Side-chain changes in a nanobody against a DUF2958 domain-containing protein

The starting design was a 121-residue nanobody (VHH) modelled against a DUF2958 domain-containing protein, possibly a single domain of it. Its CDR3 lay along the target's strands, while CDR1 and CDR2 reached toward helical segments. The structures and binding effects here are a prediction model's educated guesses, and none was measured.

Target sequence: METFELASLLVRQGSEEWPVSFERARLFVIQQYGTFSWYIELDGMQQEALLRRFAESLDIDVSVQAVTVGGKSLSGDGFFHPNPQKRAAAVRGQGELGGYH

Starting nanobody: EVQLVESGGGLVQPGGSLRLSCAASGFTISDNYMSWVRQAPGKGLEWIGRILDSGGTYYNPSLKSLVTISRDNSKNTLYLQMNSLRAEDTATYYCATIVEDSETGRFRYYWGQGTTVTVSS

Structure prediction before any mutation:
Amino acid sequence: METFELASLLVRQGSEEWPVSFERARLFVIQQYGTFSWYIELDGMQQEALLRRFAESLDIDVSVQAVTVGGKSLSGDGFFHPNPQKRAAAVRGQGELGGYH
Amino acid sequence: EVQLVESGGGLVQPGGSLRLSCAASGFTISDNYMSWVRQAPGKGLEWIGRILDSGGTYYNPSLKSLVTISRDNSKNTLYLQMNSLRAEDTATYYCATIVEDSETGRFRYYWGQGTTVTVSS
């Protein structure tokens, strides 16, 4: 499993986009048993309205653009899974992760 | 240690019904958002629905009439009731959540190993 600390994260849905505010964000890449998956964990989000929007939304498909603390750009599509009470969320990646080597 | 273990999958005929279970340990499901997702063979992930800590439920509109999410807080278990099953509902079904890992104090994304449902005549 490979882990990237994120410096920034942009979440897009349709024509809307949100720069995500977080205390800490990590992107994980898992390659096990011939499979590839990735996901993002978000801690300390201050954007309560954004969390509630997705908690109550029927459409949680998003695209993301992340920059790691090391300067690597990563992008992909996924599902946004919020936990508003805990100020936390995940993006469960779906498909490829652009910029990953 | 946080764990999610899905069960209840199997072979079922078209038109049949099945209830899947997600046994949770290491956290309290009634304090958290819980989700169901599925992945058909060779397809991407599809969101099924979620249950909020308040007990409110939200469903993928294409599945709303076919599924019901519920929980039994005394057993710390999440359920997915599926009815009128079709061949296209053949998939591996996963429950998922974001909860604090008590060992590290960080919020982690957890999902189970999945349980496979095959709808075939």

Numbering runs sequentially along each chain and follows no antibody scheme. In CDR3, Ile98 rested on target Ala88, Ala89 and Ala90, Phe107 and Tyr109 made backbone hydrogen bonds to target Asp43 and Glu41 respectively, and Arg108 formed a salt bridge with that glutamate. In CDR2, Arg50 hydrogen-bonded to the target backbone at the end of a helix. In CDR1, Asn32 bonded to target Asn83, and Tyr33 lay against target Ala55 and Pro84. Framework residues Leu45, Trp47 and Trp111 added packing. This design served as the first lead.

The first candidate carried R50G and R108L, and the verdict was a predicted impaired binder. In the current lead, Arg50 bonded to the backbone of target Phe54, Ala55 and Ser57, and Arg108 paired with target Glu41. Glycine has no side chain to donate such bonds, and leucine cannot form a salt bridge. The variant could not be placed reliably on the target, so either loss may have been responsible.

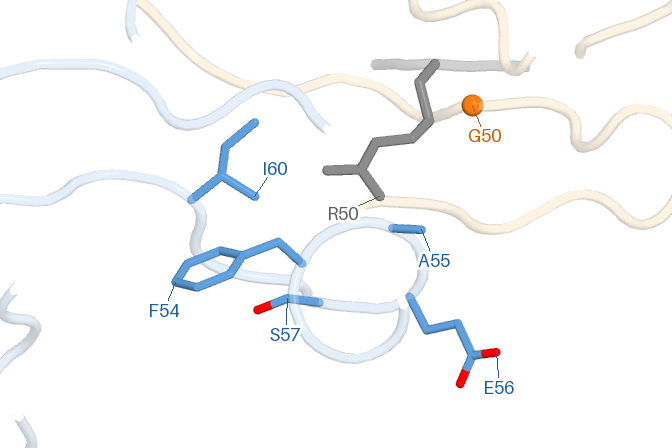
R50G beside target Phe54, Ala55 and Ser57, with the old side chain gray, the new residue orange and the target's residues blue. Each close-up shows one of several predicted models, with close polar atoms joined by dashes; some don't hold up in repeat predictions, and the text doesn't count them.

Grafting Y33T and Y58L onto the current lead improved its predicted grip on the target. In CDR1, Thr33 gave up the tyrosine's packing and only grazed target Pro82, Asn83 and Pro84. In CDR2, binder Leu58 kept the contact with target Glu56 and also reached the target's own Leu58. Binder Ile98 and Tyr109 both gained packing against target Glu41, so shedding bulk may have let CDR3 settle closer. This comparison alone could not divide the credit, and both substitutions were carried forward.

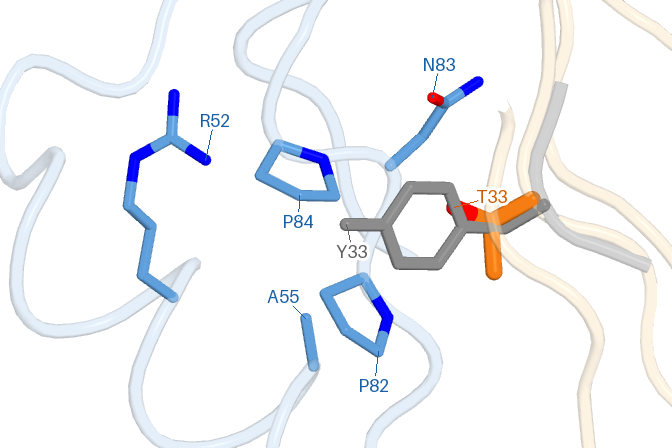
Y33T with target Ala55, Pro82, Asn83 and Pro84.

For R50Y with L52R, both in CDR2, predicted binding was far lower. Tyr50 lay against target Ala55, Ile60 and Pro82 and bonded to the backbone of target Phe80, but the arginine's bonds to the helix end were gone. Arg52 merely brushed target Ala55 and Glu56, where leucine had packed against Ala55. The new contacts, including a hydrogen bond from binder Ser35 to target His81, apparently did not replace the old ones.

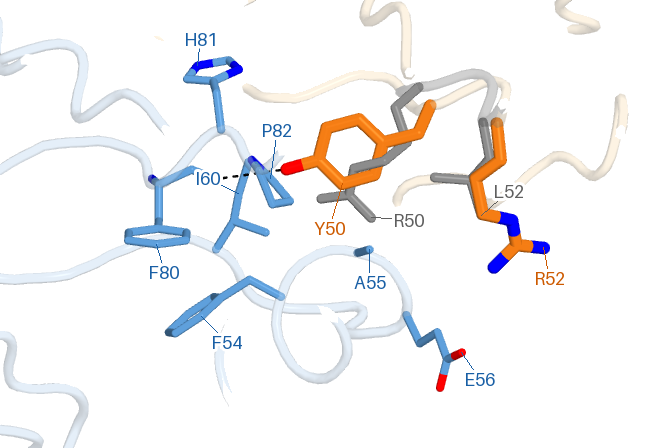
R50Y and L52R with target Ala55, Glu56, Ile60, Phe80 and Pro82.

The T33I candidate came out as an equivalent binder in the prediction. Isoleucine packed against target Pro82 and Pro84, which threonine had only skimmed, and binder Asp53 gained a hydrogen bond to target Gln85. However, binder Ile98 lost its contact with target Glu41. Gains and losses may have cancelled, and the current lead kept Thr33.

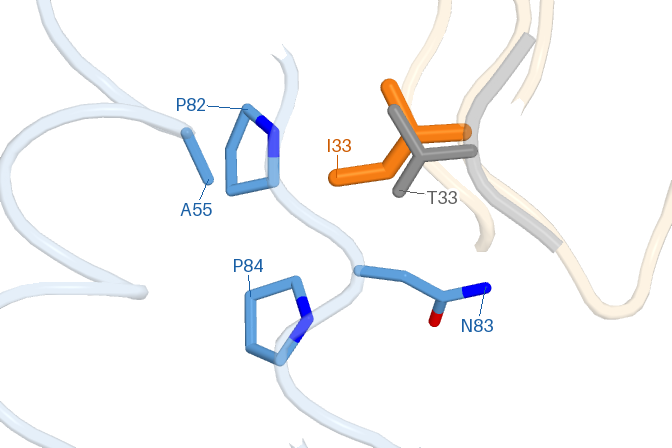
T33I with target Pro82, Asn83 and Pro84.

Putting N32Q and R108I into the current lead loosened its modelled grip. Gln32 preserved the hydrogen bond to target Asn83, whereas Ile108 lost the salt bridge to target Glu41 and hardly reached that residue. Binder Arg106 picked up a bridge to Glu41 instead, and binder Ile98 lost its packing there. Replacing a positive charge with a hydrocarbon beside an acid seemed the likelier cost, although the longer glutamine could have contributed.

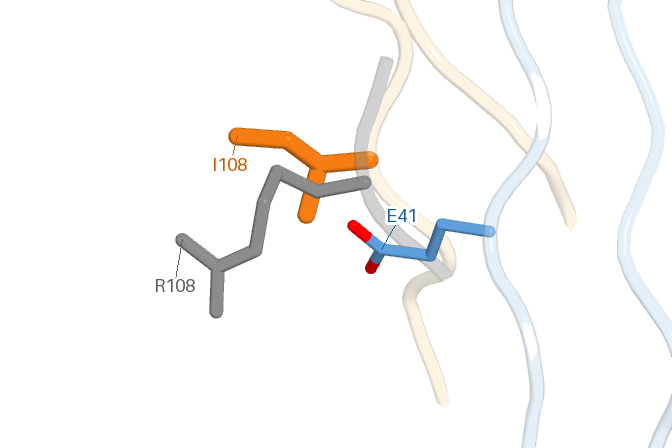
R108I beside target Glu41.

For R50L with D53K, expected binding dropped sharply. Leucine could not supply the hydrogen bonds that Arg50 had given the target backbone, and lysine reversed the charge of a CDR2 residue that had rested against target Gln85. No dependable pose emerged. The result fitted a need for arginine at binder position 50, without isolating it.

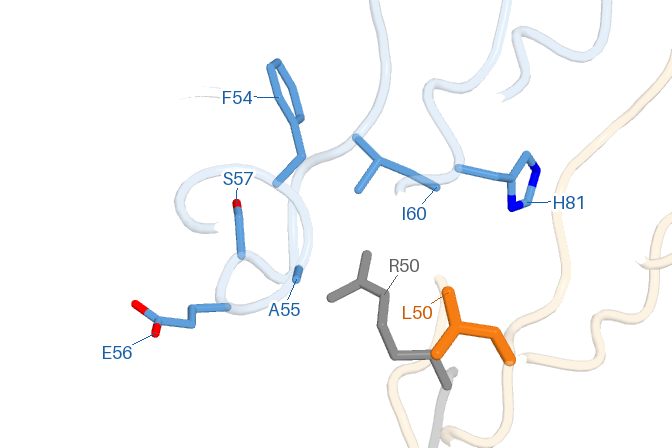
R50L with target Phe54, Ala55, Glu56 and Ser57.

On I98L alone, the verdict was a severely impaired binder, as predicted by the model. Ile98 had packed against target Glu41 and the alanine run from 88 to 90, while its backbone bonded to target Asn83. The leucine variant had no trustworthy placement. Leucine is the same size and similarly greasy, but branches one carbon farther from the backbone, so this patch of short side chains probably selected for shape.

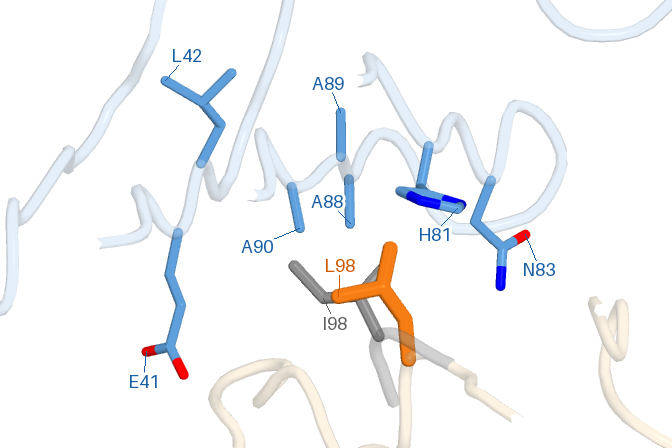
I98L with target Glu41, Asn83, Ala88, Ala89 and Ala90.

Grafting D31L and Y109H onto the current lead greatly weakened its predicted hold. Asp31 in CDR1 had made only glancing contact with target Gln85 and Lys86. Tyr109, in contrast, had nestled among target Tyr39, Glu41, His81, Ala90 and Arg92 and hydrogen-bonded to Arg92. A smaller, more polar histidine might fill that site poorly, but with paired substitutions and an uncertain pose, this remained an inference.

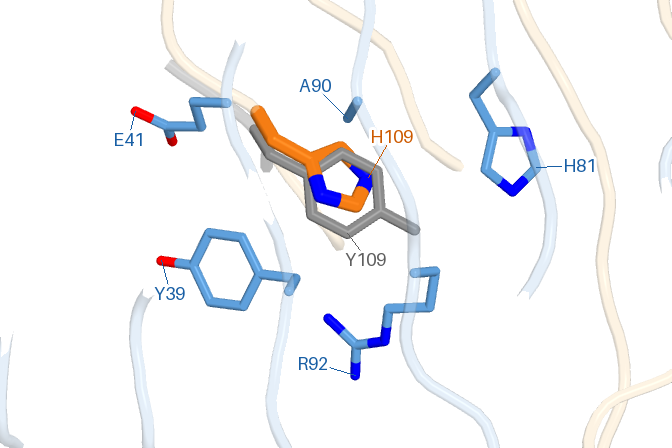
Y109H with target Tyr39, Glu41, His81, Ala90 and Arg92.

For R106Y, computed binding was about steady. Arg106 in CDR3 had leaned on target Arg24 despite their shared positive charge. Tyrosine kept that packing and removed the repulsion, yet brought no clear benefit, which suggested that the close charges cost little. Arg106 stayed.

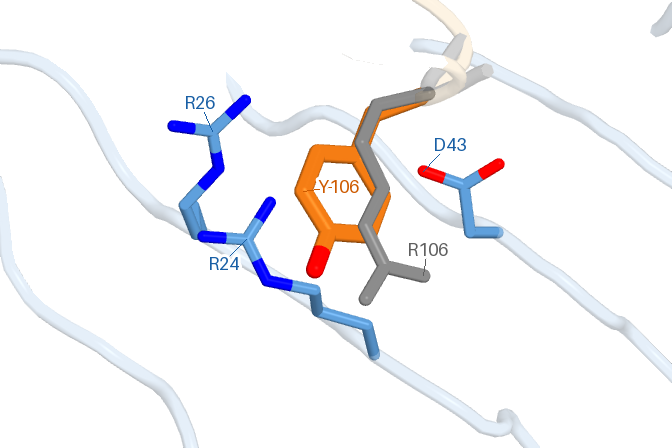
R106Y with target Arg24, Arg26 and Asp43.

The candidate combining L52D and I98L was predicted to be a much poorer binder. It put a charge where Leu52 had covered the methyl group of target Ala55, and it again changed the branching over the target's alanine run. The model found no convincing arrangement for the complex. Since I98L had been very damaging alone, little could be learned about the aspartate.

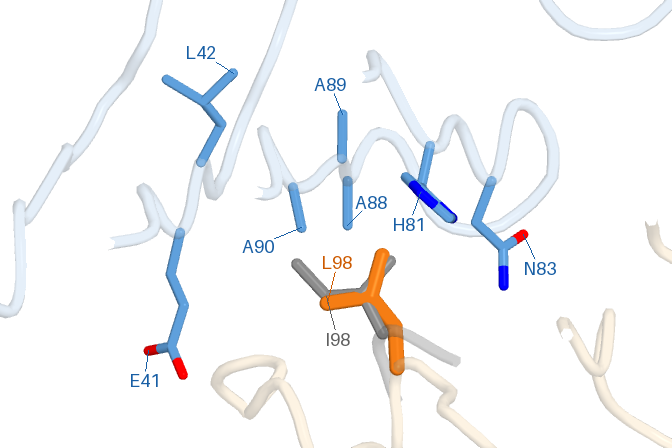
I98L beside target Glu41 and Ala88 through Ala90.

Adding N32E and S35G to CDR1 of the current lead loosened its expected grip a great deal. Asn32 had hydrogen-bonded to target Asn83, and Ser35 had lightly touched target His81. Glutamate is longer than asparagine, charged and without its amide donor, while glycine makes a backbone more flexible. Either could have hurt, and the pose was too uncertain to tell.

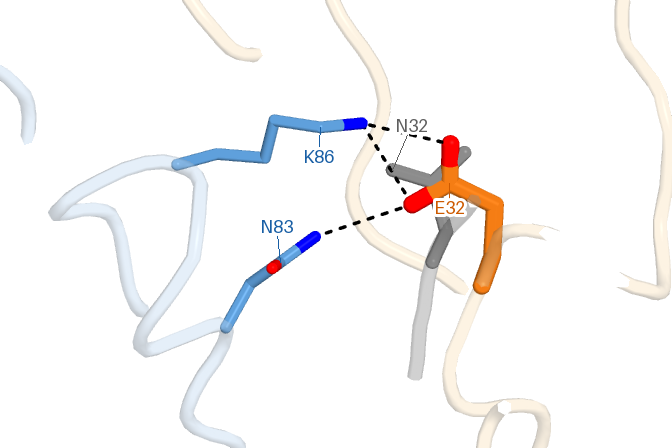
N32E with target Asn83 and Lys86.

For R106D with Y109I, modelled binding was much lower. Asp106 formed salt bridges with target Arg24 and Arg26, but also sat near the negative charge of target Asp43. Ile109 kept the backbone bond to target Glu41 while losing the tyrosine's packing there and all contact with target Arg92. Binder Ile98 also shifted its packing from target Glu41 and Ala88 toward His81. The attractive new charge pairs were not enough, perhaps because the aromatic ring mattered more.

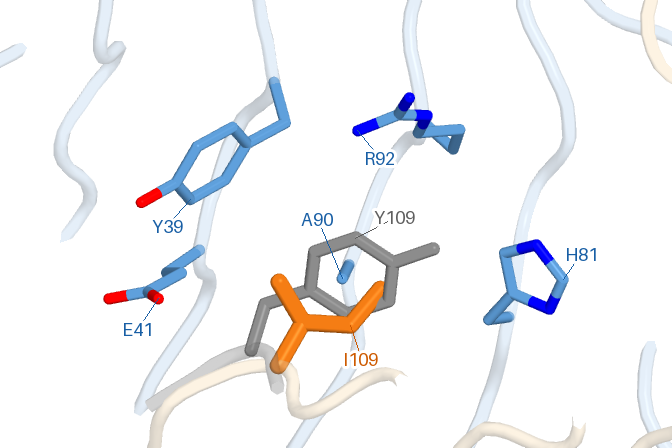
Y109I with target Tyr39, Glu41, His81, Ala90 and Arg92.

The L52V candidate earned a predicted verdict of impaired binder. Leucine had packed against target Ala55, and valine, a carbon shorter, scarcely reached it. With no other substitution involved, the simplest reading was that this CDR2 position needed reach as well as a nonpolar surface.

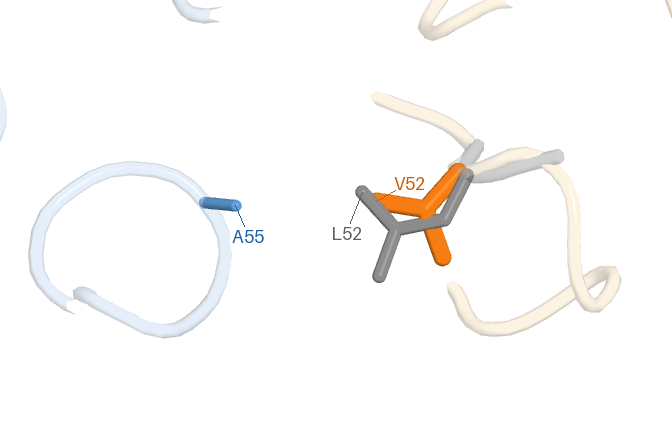
L52V beside target Ala55.

Introducing T33S into the current lead weakened its computed grip. Serine still grazed target Pro82 and Asn83 but lost the light contact with Pro84. Threonine and isoleucine, which had performed alike, both branch at the beta carbon, and serine does not. That branch may have filled a little space or steadied CDR1, so going smaller had its limit.

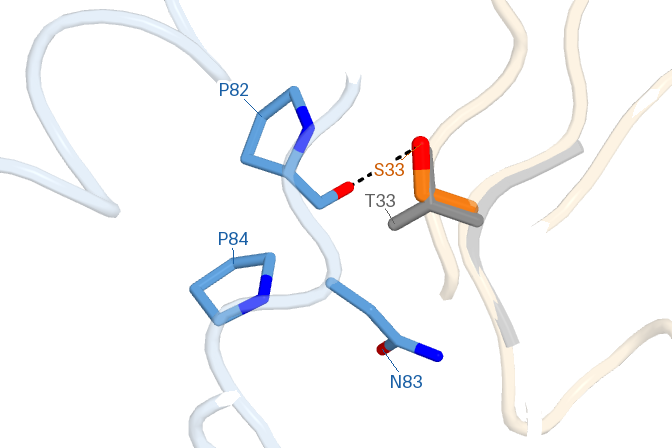
T33S with target Pro82, Asn83 and Pro84.

For F107M, predicted binding was higher. Methionine retained the backbone bond to target Asp43 and the same packing partners, target Asp43, Lys86 and Ala88, so the local contacts did not explain the gain. Elsewhere, binder Thr33 acquired a backbone hydrogen bond to target Asn83. A flexible chain in CDR3 may have allowed closer seating than the rigid ring. This candidate became the current lead.

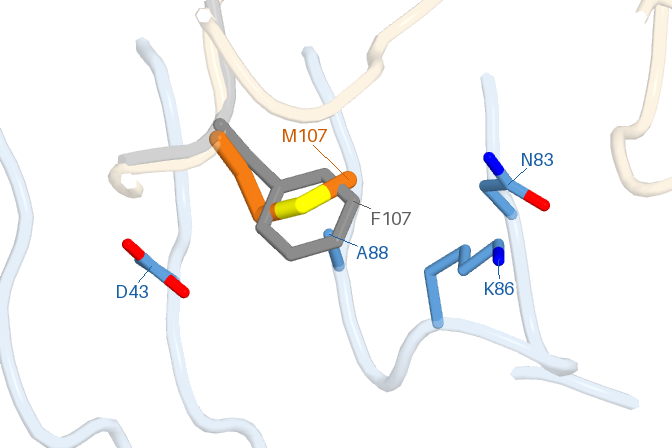
F107M with target Asp43, Asn83, Lys86 and Ala88.

With I98L made on the Met107 background, the prediction was a greatly impaired binder. Isoleucine had still been resting on target Glu41 and Ala88 through Ala90, and leucine again left the complex without a reliable pose. The more flexible residue at binder position 107 had evidently not relaxed the preference.

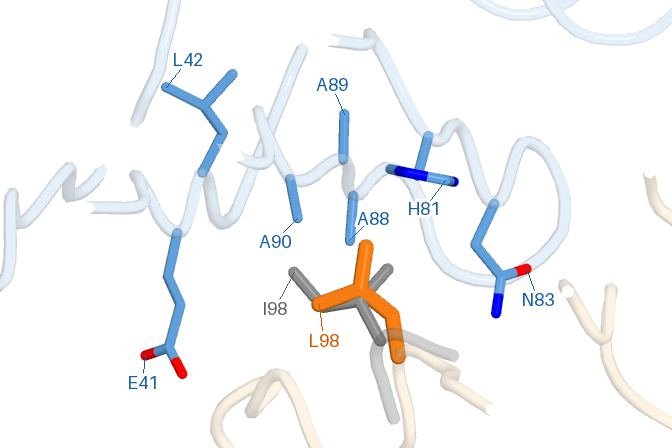
I98L with target Glu41, His81, Asn83 and Ala88 through Ala90.

Grafting R106L and Y109L onto the current lead loosened its predicted grip. Leu106 packed against target Arg24 and Arg26 but gave up the salt bridge to target Asp43 that arginine made in this lead. Leu109 held on to target Tyr39, Glu41 and Ala90 but fell short of Arg92, and binder Trp111 lost its packing on target Ile30 and Tyr39. As with isoleucine, an aliphatic residue at binder position 109 seemed unable to span the site, though the substitution at 106 may have shared the blame.

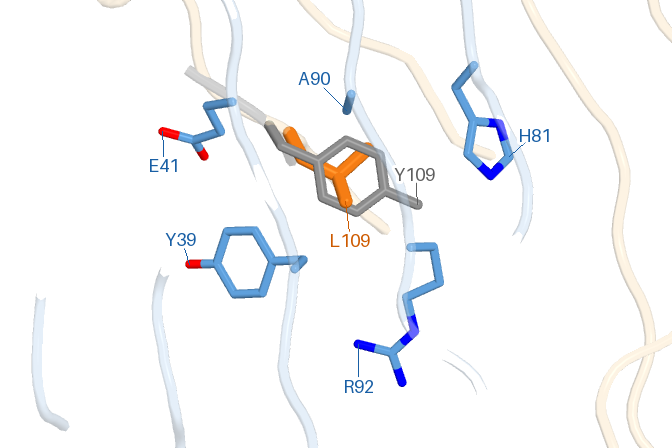
Y109L with target Tyr39, Glu41, Ala90 and Arg92.

For L58Y, which restored the starting residue, expected binding rose. Tyrosine touched target Glu56 and Leu58 just as leucine had, perhaps covering them more fully with its ring. Farther away, binder Tyr109 regained its hydrogen bond to target Arg92, while binder Arg106 lost its bridge to target Asp43. The substitution was kept. It also suggested that Y33T had driven the earlier paired gain, although the background now included Met107.

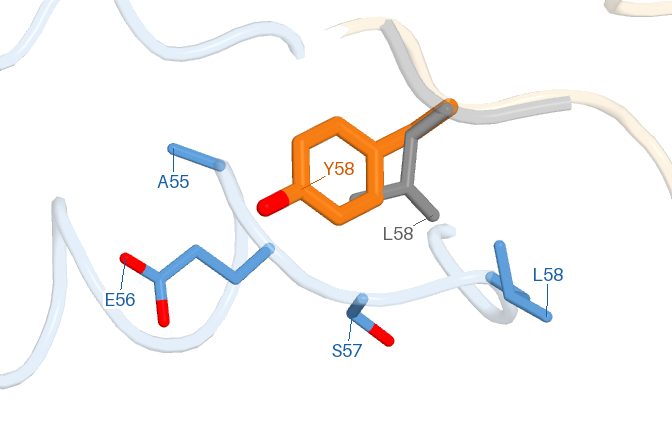
Binder L58Y with target Ala55, Glu56, Ser57 and Leu58.

The I98L candidate built on the Tyr58 lead was predicted to be a far weaker binder. This time there was a pose to inspect. Leu98 kept the backbone bond to target Asn83 and packed against Asn83, Ala88 and Ala89, but it no longer touched target Glu41 or Ala90. Binder Thr33 also lost its backbone bond to target Asn83. This supported the idea that isoleucine's shape spanned the patch in a way leucine's could not.

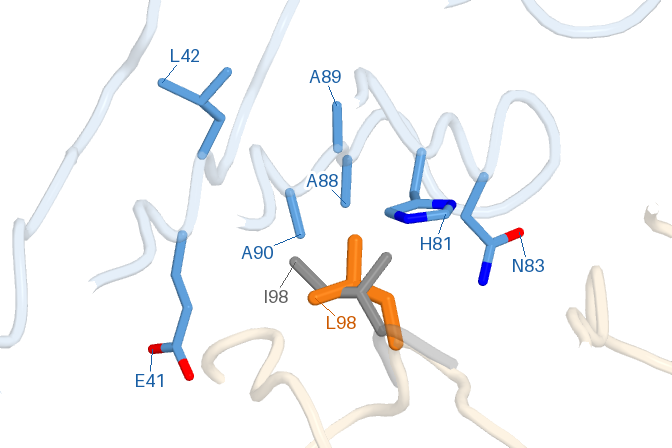
I98L among target Glu41, Asn83, Ala88, Ala89 and Ala90.

The best design overall was the lead obtained with L58Y. It differed from the start only by Y33T and F107M, yet its predicted binding was far better and its interface was modelled with confidence.

Final nanobody: EVQLVESGGGLVQPGGSLRLSCAASGFTISDNTMSWVRQAPGKGLEWIGRILDSGGTYYNPSLKSLVTISRDNSKNTLYLQMNSLRAEDTATYYCATIVEDSETGRMRYYWGQGTTVTVSS

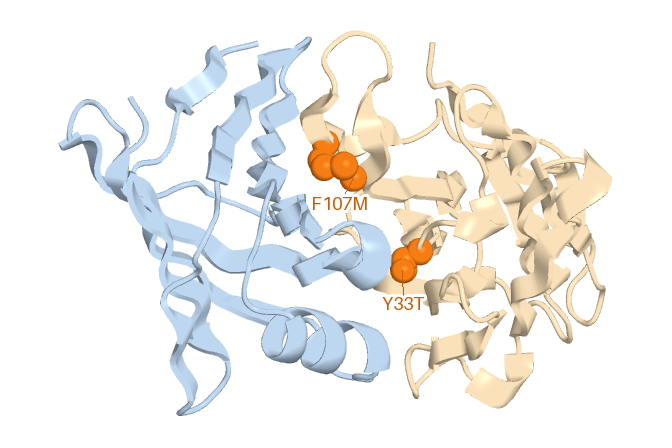
The whole final complex, with the target pale blue, the binder pale orange and the side chains changed by Y33T and F107M as orange spheres.

Taken together, the predictions favored a binder whose CDR3 fitted closely along the target's strands. That meant isoleucine at 98 over target Ala88 through Ala90, tyrosine at 109 stretching from target Tyr39 to Arg92, methionine in preference to phenylalanine at 107, and arginine at 108 facing target Glu41. In CDR2 they favored Arg50 donating hydrogen bonds to the end of the target helix, Leu52 reaching target Ala55, and tyrosine over leucine at 58. In CDR1 they favored Asn32 against target Asn83 and a compact beta-branched residue, threonine or isoleucine, at 33. The case for binder positions 32, 50, 108 and 109 rested on paired substitutions and was less direct. Framework Leu45, Trp47 and Trp111 provided packing but were never varied, while position 106 accepted tyrosine as readily as arginine.

The substitution that the predictions most clearly disfavored was I98L, conservative as it looked. They also argued against shortening binder Leu52, trimming Thr33 to serine, replacing the ring of Tyr109, or giving up the polar contacts of Arg50 and Arg108.